Designing a minibinder against a YciI family protein

The target is a YciI family protein from Kitasatospora.

Target sequence: MFILTLTYLADLADLAEIDAVLPAHRDYLERHYRTGRFLLSGRRVPRTGGVILALGDDPEEIRAITATDPFVVAGLARYDIVQATPTAVSATLADALGAAGVHDVASMPVDSAAADGVPAGN

Starting minibinder, 86 residues: SKLAKEIEELYEKFIKAFDNFSEKKKDKLSEKERKIYNIYVTALKTFFDLVEEMIEKGYSATIIELTLEDIESQIRYFAEFLAMLR

A model of the two together, with the target as the first chain:
Amino acid sequence: MFILTLTYLADLADLAEIDAVLPAHRDYLERHYRTGRFLLSGRRVPRTGGVILALGDDPEEIRAITATDPFVVAGLARYDIVQATPTAVSATLADALGAAGVHDVASMPVDSAAADGVPAGN
Amino acid sequence: SKLAKEIEELYEKFIKAFDNFSEKKKDKLSEKERKIYNIYVTALKTFFDLVEEMIEKGYSATIIELTLEDIESQIRYFAEFLAMLR
Repeated sequence: MFILTLTYLADLADLAEIDAVLPAHRDYLERHYRTGRFLLSGRRVPRTGGVILALGDDPEEIRAITATDPFVVAGLARYDIVQATPTAVSATLADALGAAGVHDVASMPVDSAAADGVPAGN
Repeated sequence: SKLAKEIEELYEKFIKAFDNFSEKKKDKLSEKERKIYNIYVTALKTFFDLVEEMIEKGYSATIIELTLEDIESQIRYFAEFLAMLR
């Protein structure tokens, strides 16, 4: 899996330029959500870019995908890419992660009867 | 090829939007409008170069097709931006 950190290039882009490209960037995200490549994304706080959690094990493929981000294409942002092998996941997300094709991950219990899918008998 | 024809059709849409606006006088753009205009033009030119590179390097049809959708969206946003200028 990959953690993708998008950073706006502050010396090249003001917020008006970022806002002009933002709709195209959202469409780019939607396309990679549609394929199941992107699992989660968010805007950084403060507003300096974004973060994406992505599936895959091929760094060349993820570099190709991030190169198509309209922010990168317009010269307004860059990505930093960290690859990690997932080893543990919250039980609340374990089934979803398995359905996404990620295996051999420890399901970590959550302090809630609903997390096990079986009521505690209350 | 069918892919090359699709790229040519998208490029023609981009050029048509660009040429029509150029004839309507770029000289009237504010500094802010000119910056945004240049971002759209640069991004679209870069996108077409990127797609050609992806094809040359043998990228999957899925990635190339998604990138063509990005180009079509960017052309639409460019046309919308141009429509708001006077």

Every structure and every change in binding described here is a computed prediction, and none has been measured.

The first design makes two replacements in the binder's second helix, K to R at position 35 and Y to F at position 40. It is expected to be a stronger binder than the start. Where the lysine only grazed target E17, the arginine forms salt bridges with target D14 and E17. The phenylalanine gives up the tyrosine's hydrogen bond to the backbone of target A20, and binder A43 gains contact with target V73. Arginine's broad charged tip suits neighboring acids, though neither replacement is tested alone. Both carry forward, and this design becomes the incumbent, the best so far and the base for further replacements.

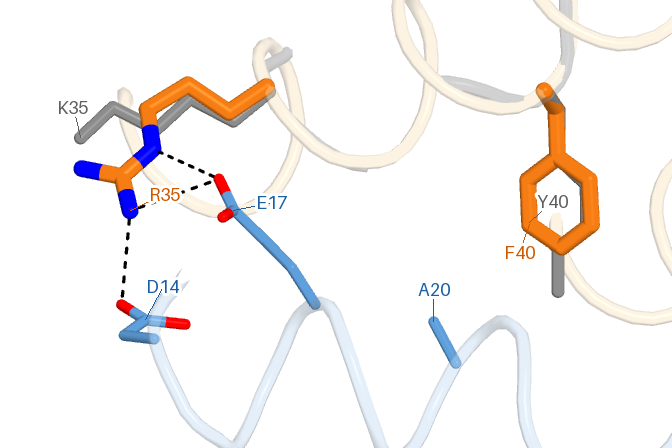
K to R at position 35 and Y to F at position 40, with old side chains in gray, new ones in orange, and target D14, E17 and A20 in blue. The close-ups each come from a single predicted structure, whose polar contacts are dashed; the text follows the consensus of the predictions, so the two can differ.

In the third helix, the next design combines E to Y at position 69, D to R at position 70 and S to R at position 73. A far weaker binder is predicted. In the incumbent, binder E69 pairs with target R34, binder D70 pairs with target R31, and binder S73 hydrogen bonds to target D27. The variant cannot be placed reliably on the target, so its contacts are unknown. Removing acids and adding arginines beside the target's arginines probably turns attraction into repulsion.

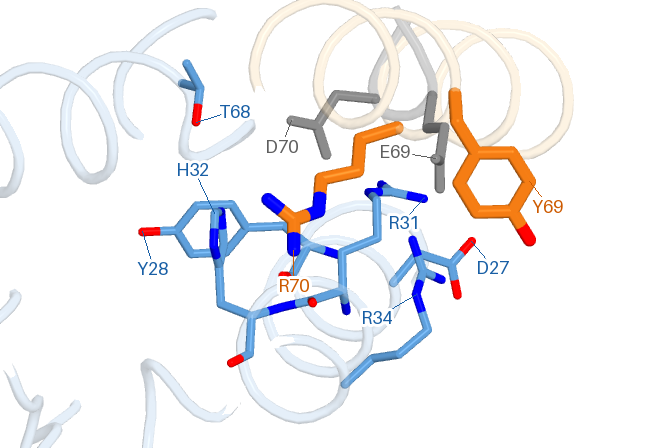
D to R at position 70 and E to Y at position 69, laid onto the incumbent's pose near target D27, R31 and R34.

D to V at position 70, on its own, is also expected to give a much weaker binder. The aspartate both rests against target R31 and forms a salt bridge with it. No dependable complex emerges with valine, whose hydrocarbon side chain has no way to supply that charge pairing.

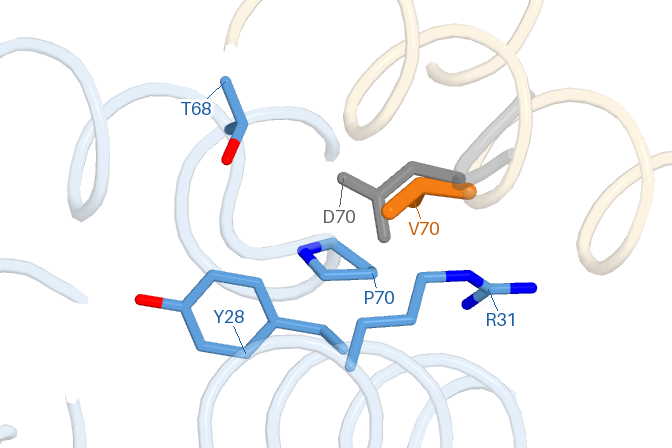
D to V at position 70, beside target Y28, R31 and T68.

Another design brings together D to K at position 27, A to S at position 61 and L to D at position 66. Predicted binding is far weaker, and the bound arrangement is uncertain. Binder D27 and A61 have no lasting contact with the target, whereas binder L66 lies against target R31. An acid might seem a natural partner for arginine, but arginine also has a stalk and a flat face that leucine can cover. Losing that cover is a plausible cause, although the other replacements may contribute.

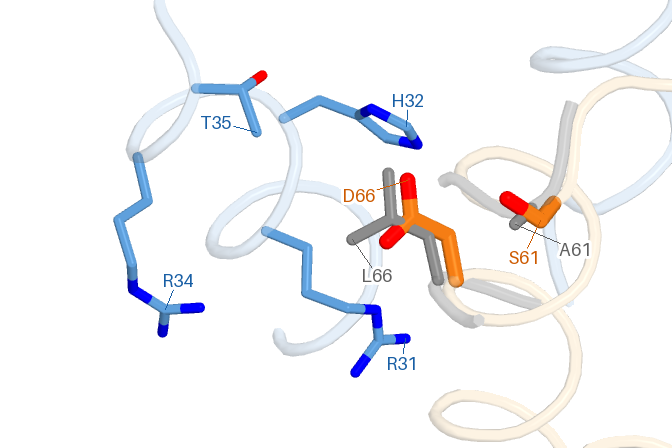
L to D at position 66 and A to S at position 61, with target R31, H32, R34 and T35.

With D to N at position 70, the design is expected to be a far weaker binder. Asparagine keeps nearly the shape of aspartate and can still hydrogen bond, yet no trustworthy pose results. This suggests that the negative charge facing target R31 is what counts.

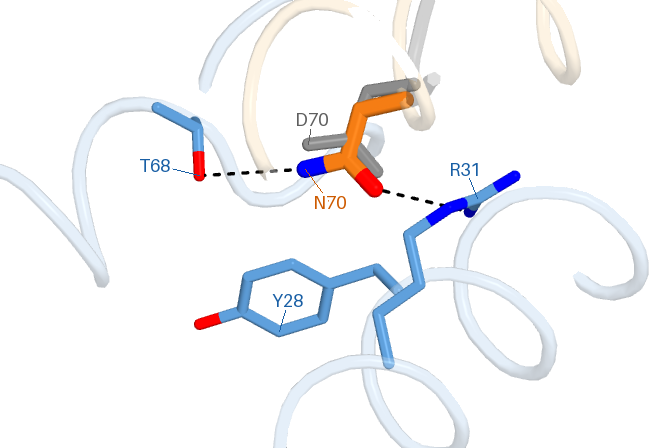
D to N at position 70, near target Y28, R31 and T68.

Back in the second helix, I to K at position 39 yields a much weaker predicted binder. The isoleucine sits against target E17 and L76. Lysine could in principle pair with that glutamate, but the modelled complex is too uncertain to show where it goes. A long, charged side chain is probably a poor match for the nonpolar contact with the target's leucine.

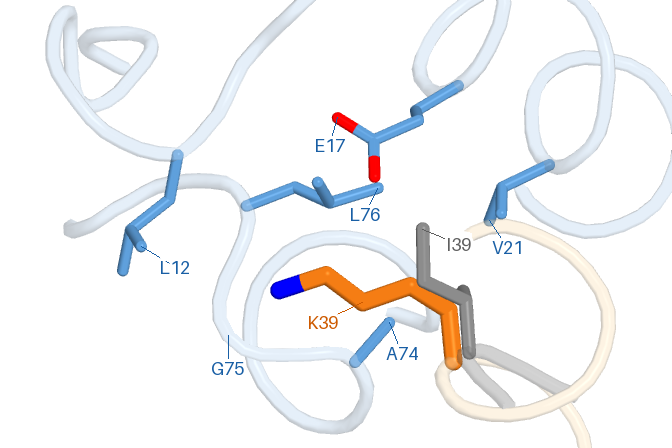
I to K at position 39, among target E17, V21, A74 and L76.

E to V at position 69 comes next, and the expectation is a far weaker binder. The glutamate leans on target R31 and reaches target R34 for a salt bridge. The variant has no well-defined placement, but valine is short, uncharged and less comfortable in a helix, so it is unlikely to do the same work.

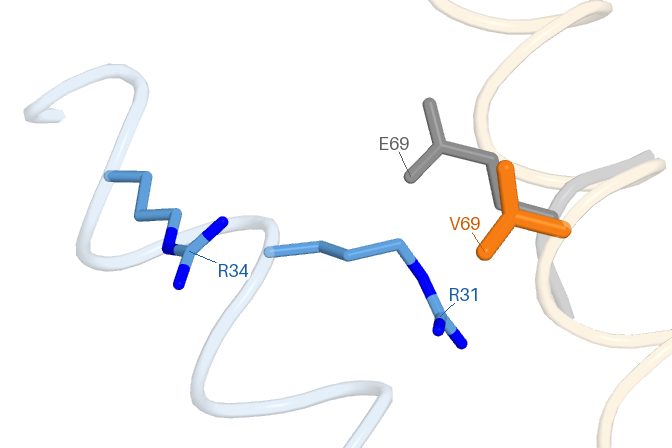
E to V at position 69, with target R31 and R34.

A design pairing F to M at position 47 with Y to T at position 77 is expected to be a weaker binder. In the second helix, binder F47 covers target T68, P70 and V73, of which methionine keeps only V73. In the third, binder Y77 lies across target P23, A24 and D27 and hydrogen bonds to that aspartate, while threonine reaches only the proline. New contacts appear elsewhere, including a hydrogen bond from binder D70 to target T68, but they apparently cannot make up for the surface the rings covered.

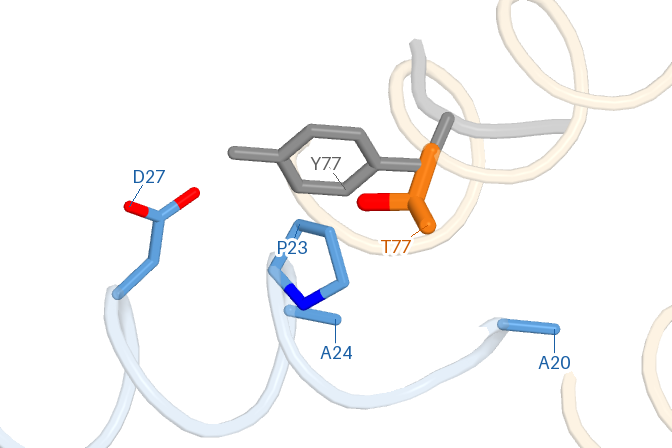
Y to T at position 77, facing target A20, P23, A24 and D27.

Combining A to L at position 43 with L to D at position 66 makes for a far weaker binder in the prediction, with no reliable picture of the complex. Binder A43 fits against target V73 and A74, where leucine may be too bulky. However, the aspartate again removes the leucine beside target R31, so the blame cannot be assigned to position 43.

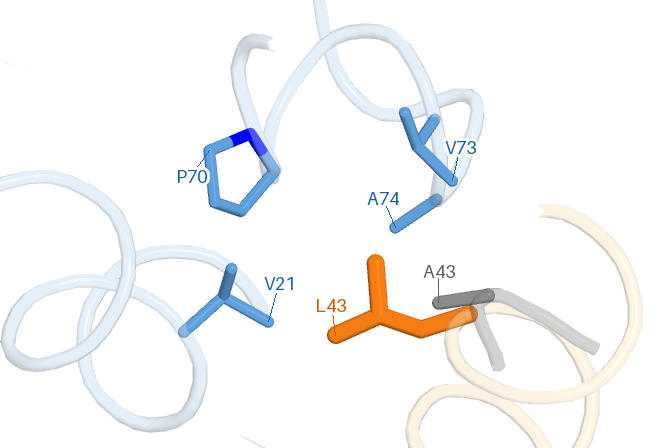
A to L at position 43, near target V21, P70, V73 and A74.

The third helix then receives L to W at position 66, S to Y at position 73 and Y to I at position 77. This design is expected to be a much weaker binder, and how it would sit on the target is unclear. The larger side chains at 66 and 73 may crowd target R31 and D27, while isoleucine cannot reproduce the hydrogen bond from binder Y77 to target D27.

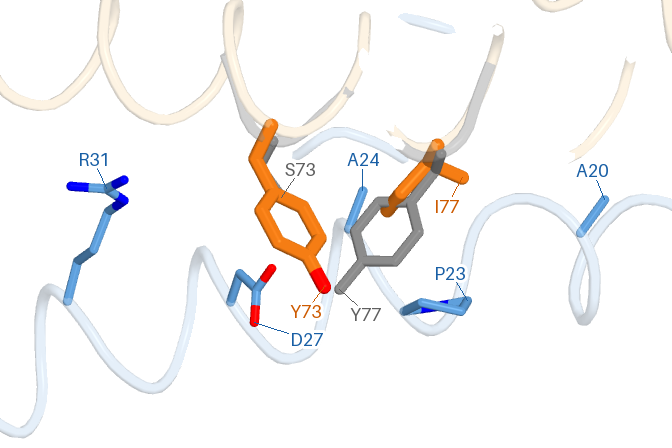
Y to I at position 77 and S to Y at position 73, with target P23, A24, D27 and R31.

For E to S at position 69 together with D to E at position 70, the prediction is a far weaker binder. No credible pose is available to inspect. Serine removes the charge that paired with target R34, and glutamate, although still negative, may be too long to meet target R31 as aspartate does. Either replacement could account for the result.

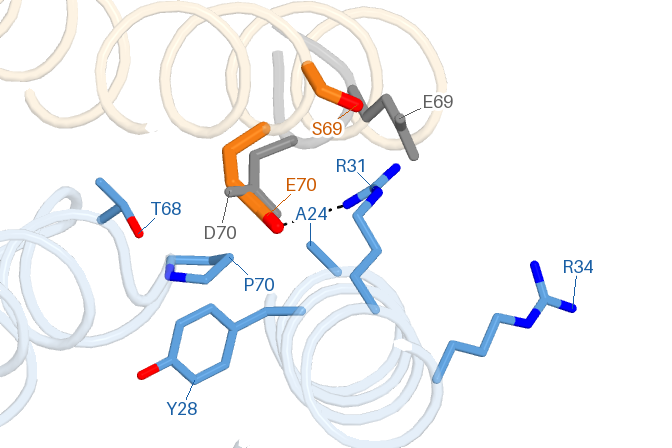
D to E at position 70 and E to S at position 69, near target Y28, R31, R34 and T68.

I to V at position 39 is expected to produce a stronger binder. Valine is a carbon shorter but still branched and nonpolar, and it keeps the contacts with target E17 and L76. Elsewhere, binder R35 settles against target E17 and binder I63 meets target I65, while binder A43 loses target V73. The smaller side chain may let the helices seat a little differently. This design becomes the incumbent.

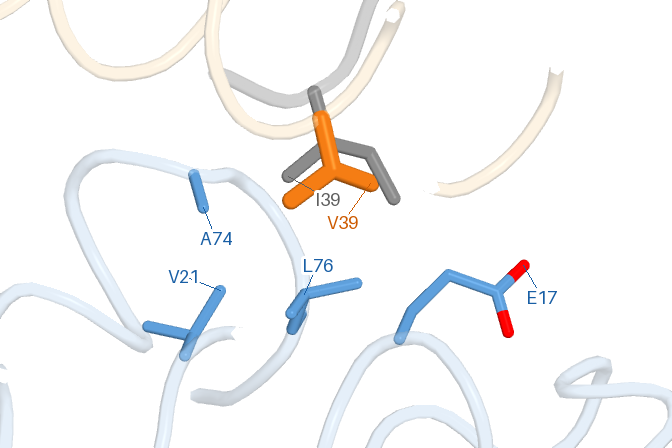
I to V at position 39, among target E17, V21, A74 and L76.

The next design has K to A at position 16, T to E at position 62 and R to K at position 76. It is predicted to be a stronger binder. Position 16, in the first helix, makes no steady target contact before or after. The new binder E62 just brushes target T35, and binder S73 now rests against target D27, but the lysine at 76 loses the arginine's salt bridge to that same aspartate. These contacts do not readily explain the gain. All three replacements pass into the new incumbent.

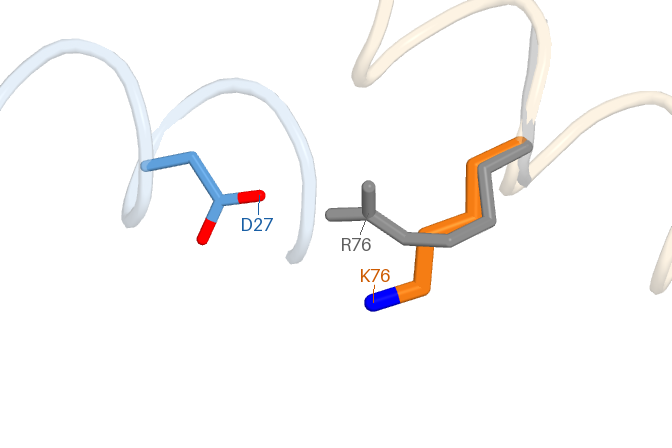
R to K at position 76, with target D27.

With F to L at position 47 and E to I at position 62, a weaker binder is expected. Leucine holds on to target T68 and V73 but misses P70, and isoleucine loses the light touch on target T35. Other contacts shift both ways: binder A43 regains target V73, for example, while binder M54 parts from target T68. Like methionine earlier, leucine lacks the flat ring that stacks well on proline. That may matter, though neither was tried alone.

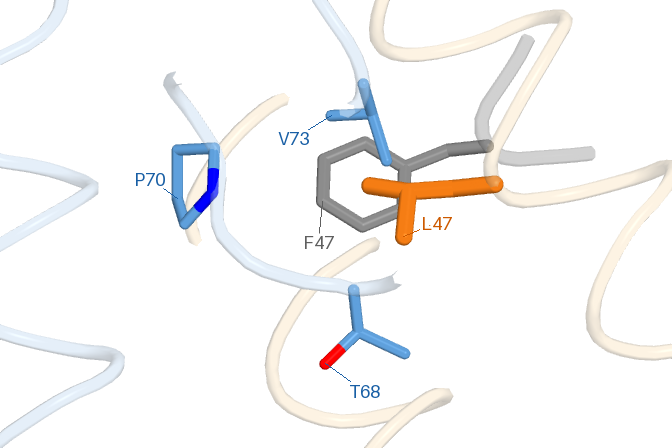
F to L at position 47, beside target T68, P70 and V73.

F to I at position 40, L to P at position 50 and Y to L at position 77 together give a far weaker predicted binder, whose position on the target is unresolved. In the incumbent, binder F40 contacts target A20 and binder L50 contacts target T68. Proline lacks the backbone hydrogen that a helix relies on and may distort the second helix, while leucine at 77 cannot hydrogen bond to target D27.

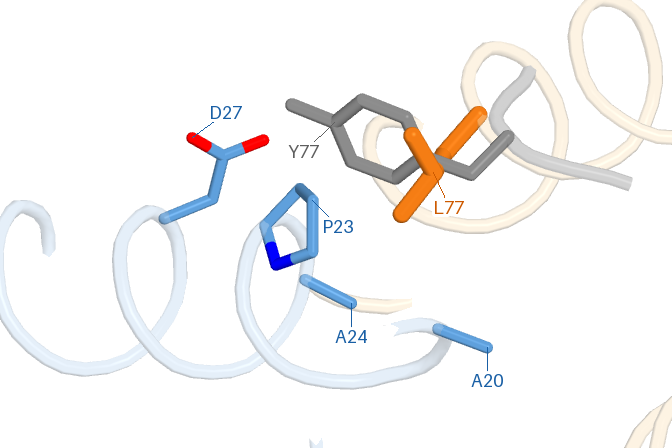
Y to L at position 77, laid onto the incumbent's pose by target A20, P23, A24 and D27.

A design with R to K at position 35 and F to E at position 40 is expected to be a much weaker binder. Lysine keeps the salt bridge to target D14 but loses target E17, and glutamate hardly reaches target A20. Packing also disappears between binder I63 and target I65, and between binder S73 and target D27. Poorer charge pairing and a new acid at a nonpolar spot probably both contribute.

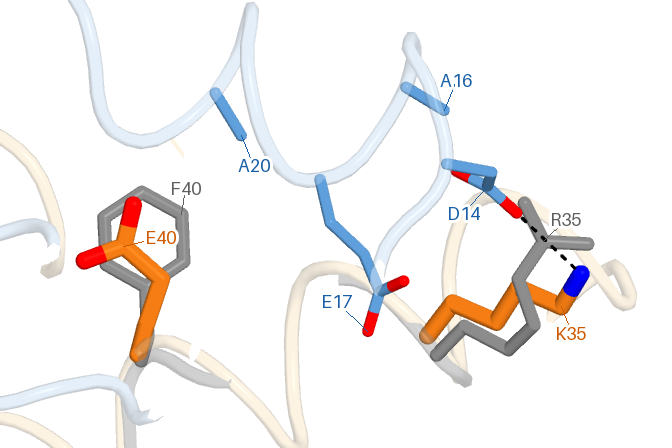
R to K at position 35 and F to E at position 40, with target D14, A16, E17 and A20.

The best design overall carries K to A at position 16, K to R at position 35, I to V at position 39, Y to F at position 40, T to E at position 62 and R to K at position 76. It is expected to be a far stronger binder than the start, and its interface is predicted with confidence.

Final sequence: SKLAKEIEELYEKFIAAFDNFSEKKKDKLSEKERRIYNVFVTALKTFFDLVEEMIEKGYSAEIIELTLEDIESQIKYFAEFLAMLR

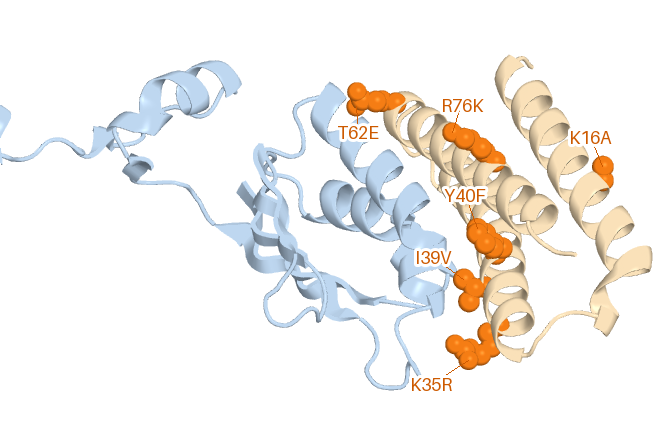
The whole final complex, with the target in pale blue, the binder in pale orange and side chains that differ from the start as orange spheres.

Against this target, the predictions favor matched charges around a nonpolar patch. In the binder's third helix, they favor aspartate at 70 and glutamate at 69 facing target R31 and R34. In the second, they favor a compact nonpolar residue at 39, with valine ahead of isoleucine. Single replacements support these preferences.

The rest is inferred from combined replacements: arginine at binder position 35 for target D14 and E17, phenylalanine at 40 for target A20, phenylalanine at 47 for target T68, P70 and V73, leucine at 66 for target R31, and tyrosine at 77 for target P23, A24 and D27. The predictions argue against neutralizing either acid at binder positions 69 and 70 or putting lysine at 39. Less certainly, they disfavor acids at 40 or 66, extra bulk at 43 or 73, proline within the second helix, and loss of the rings at 47 and 77.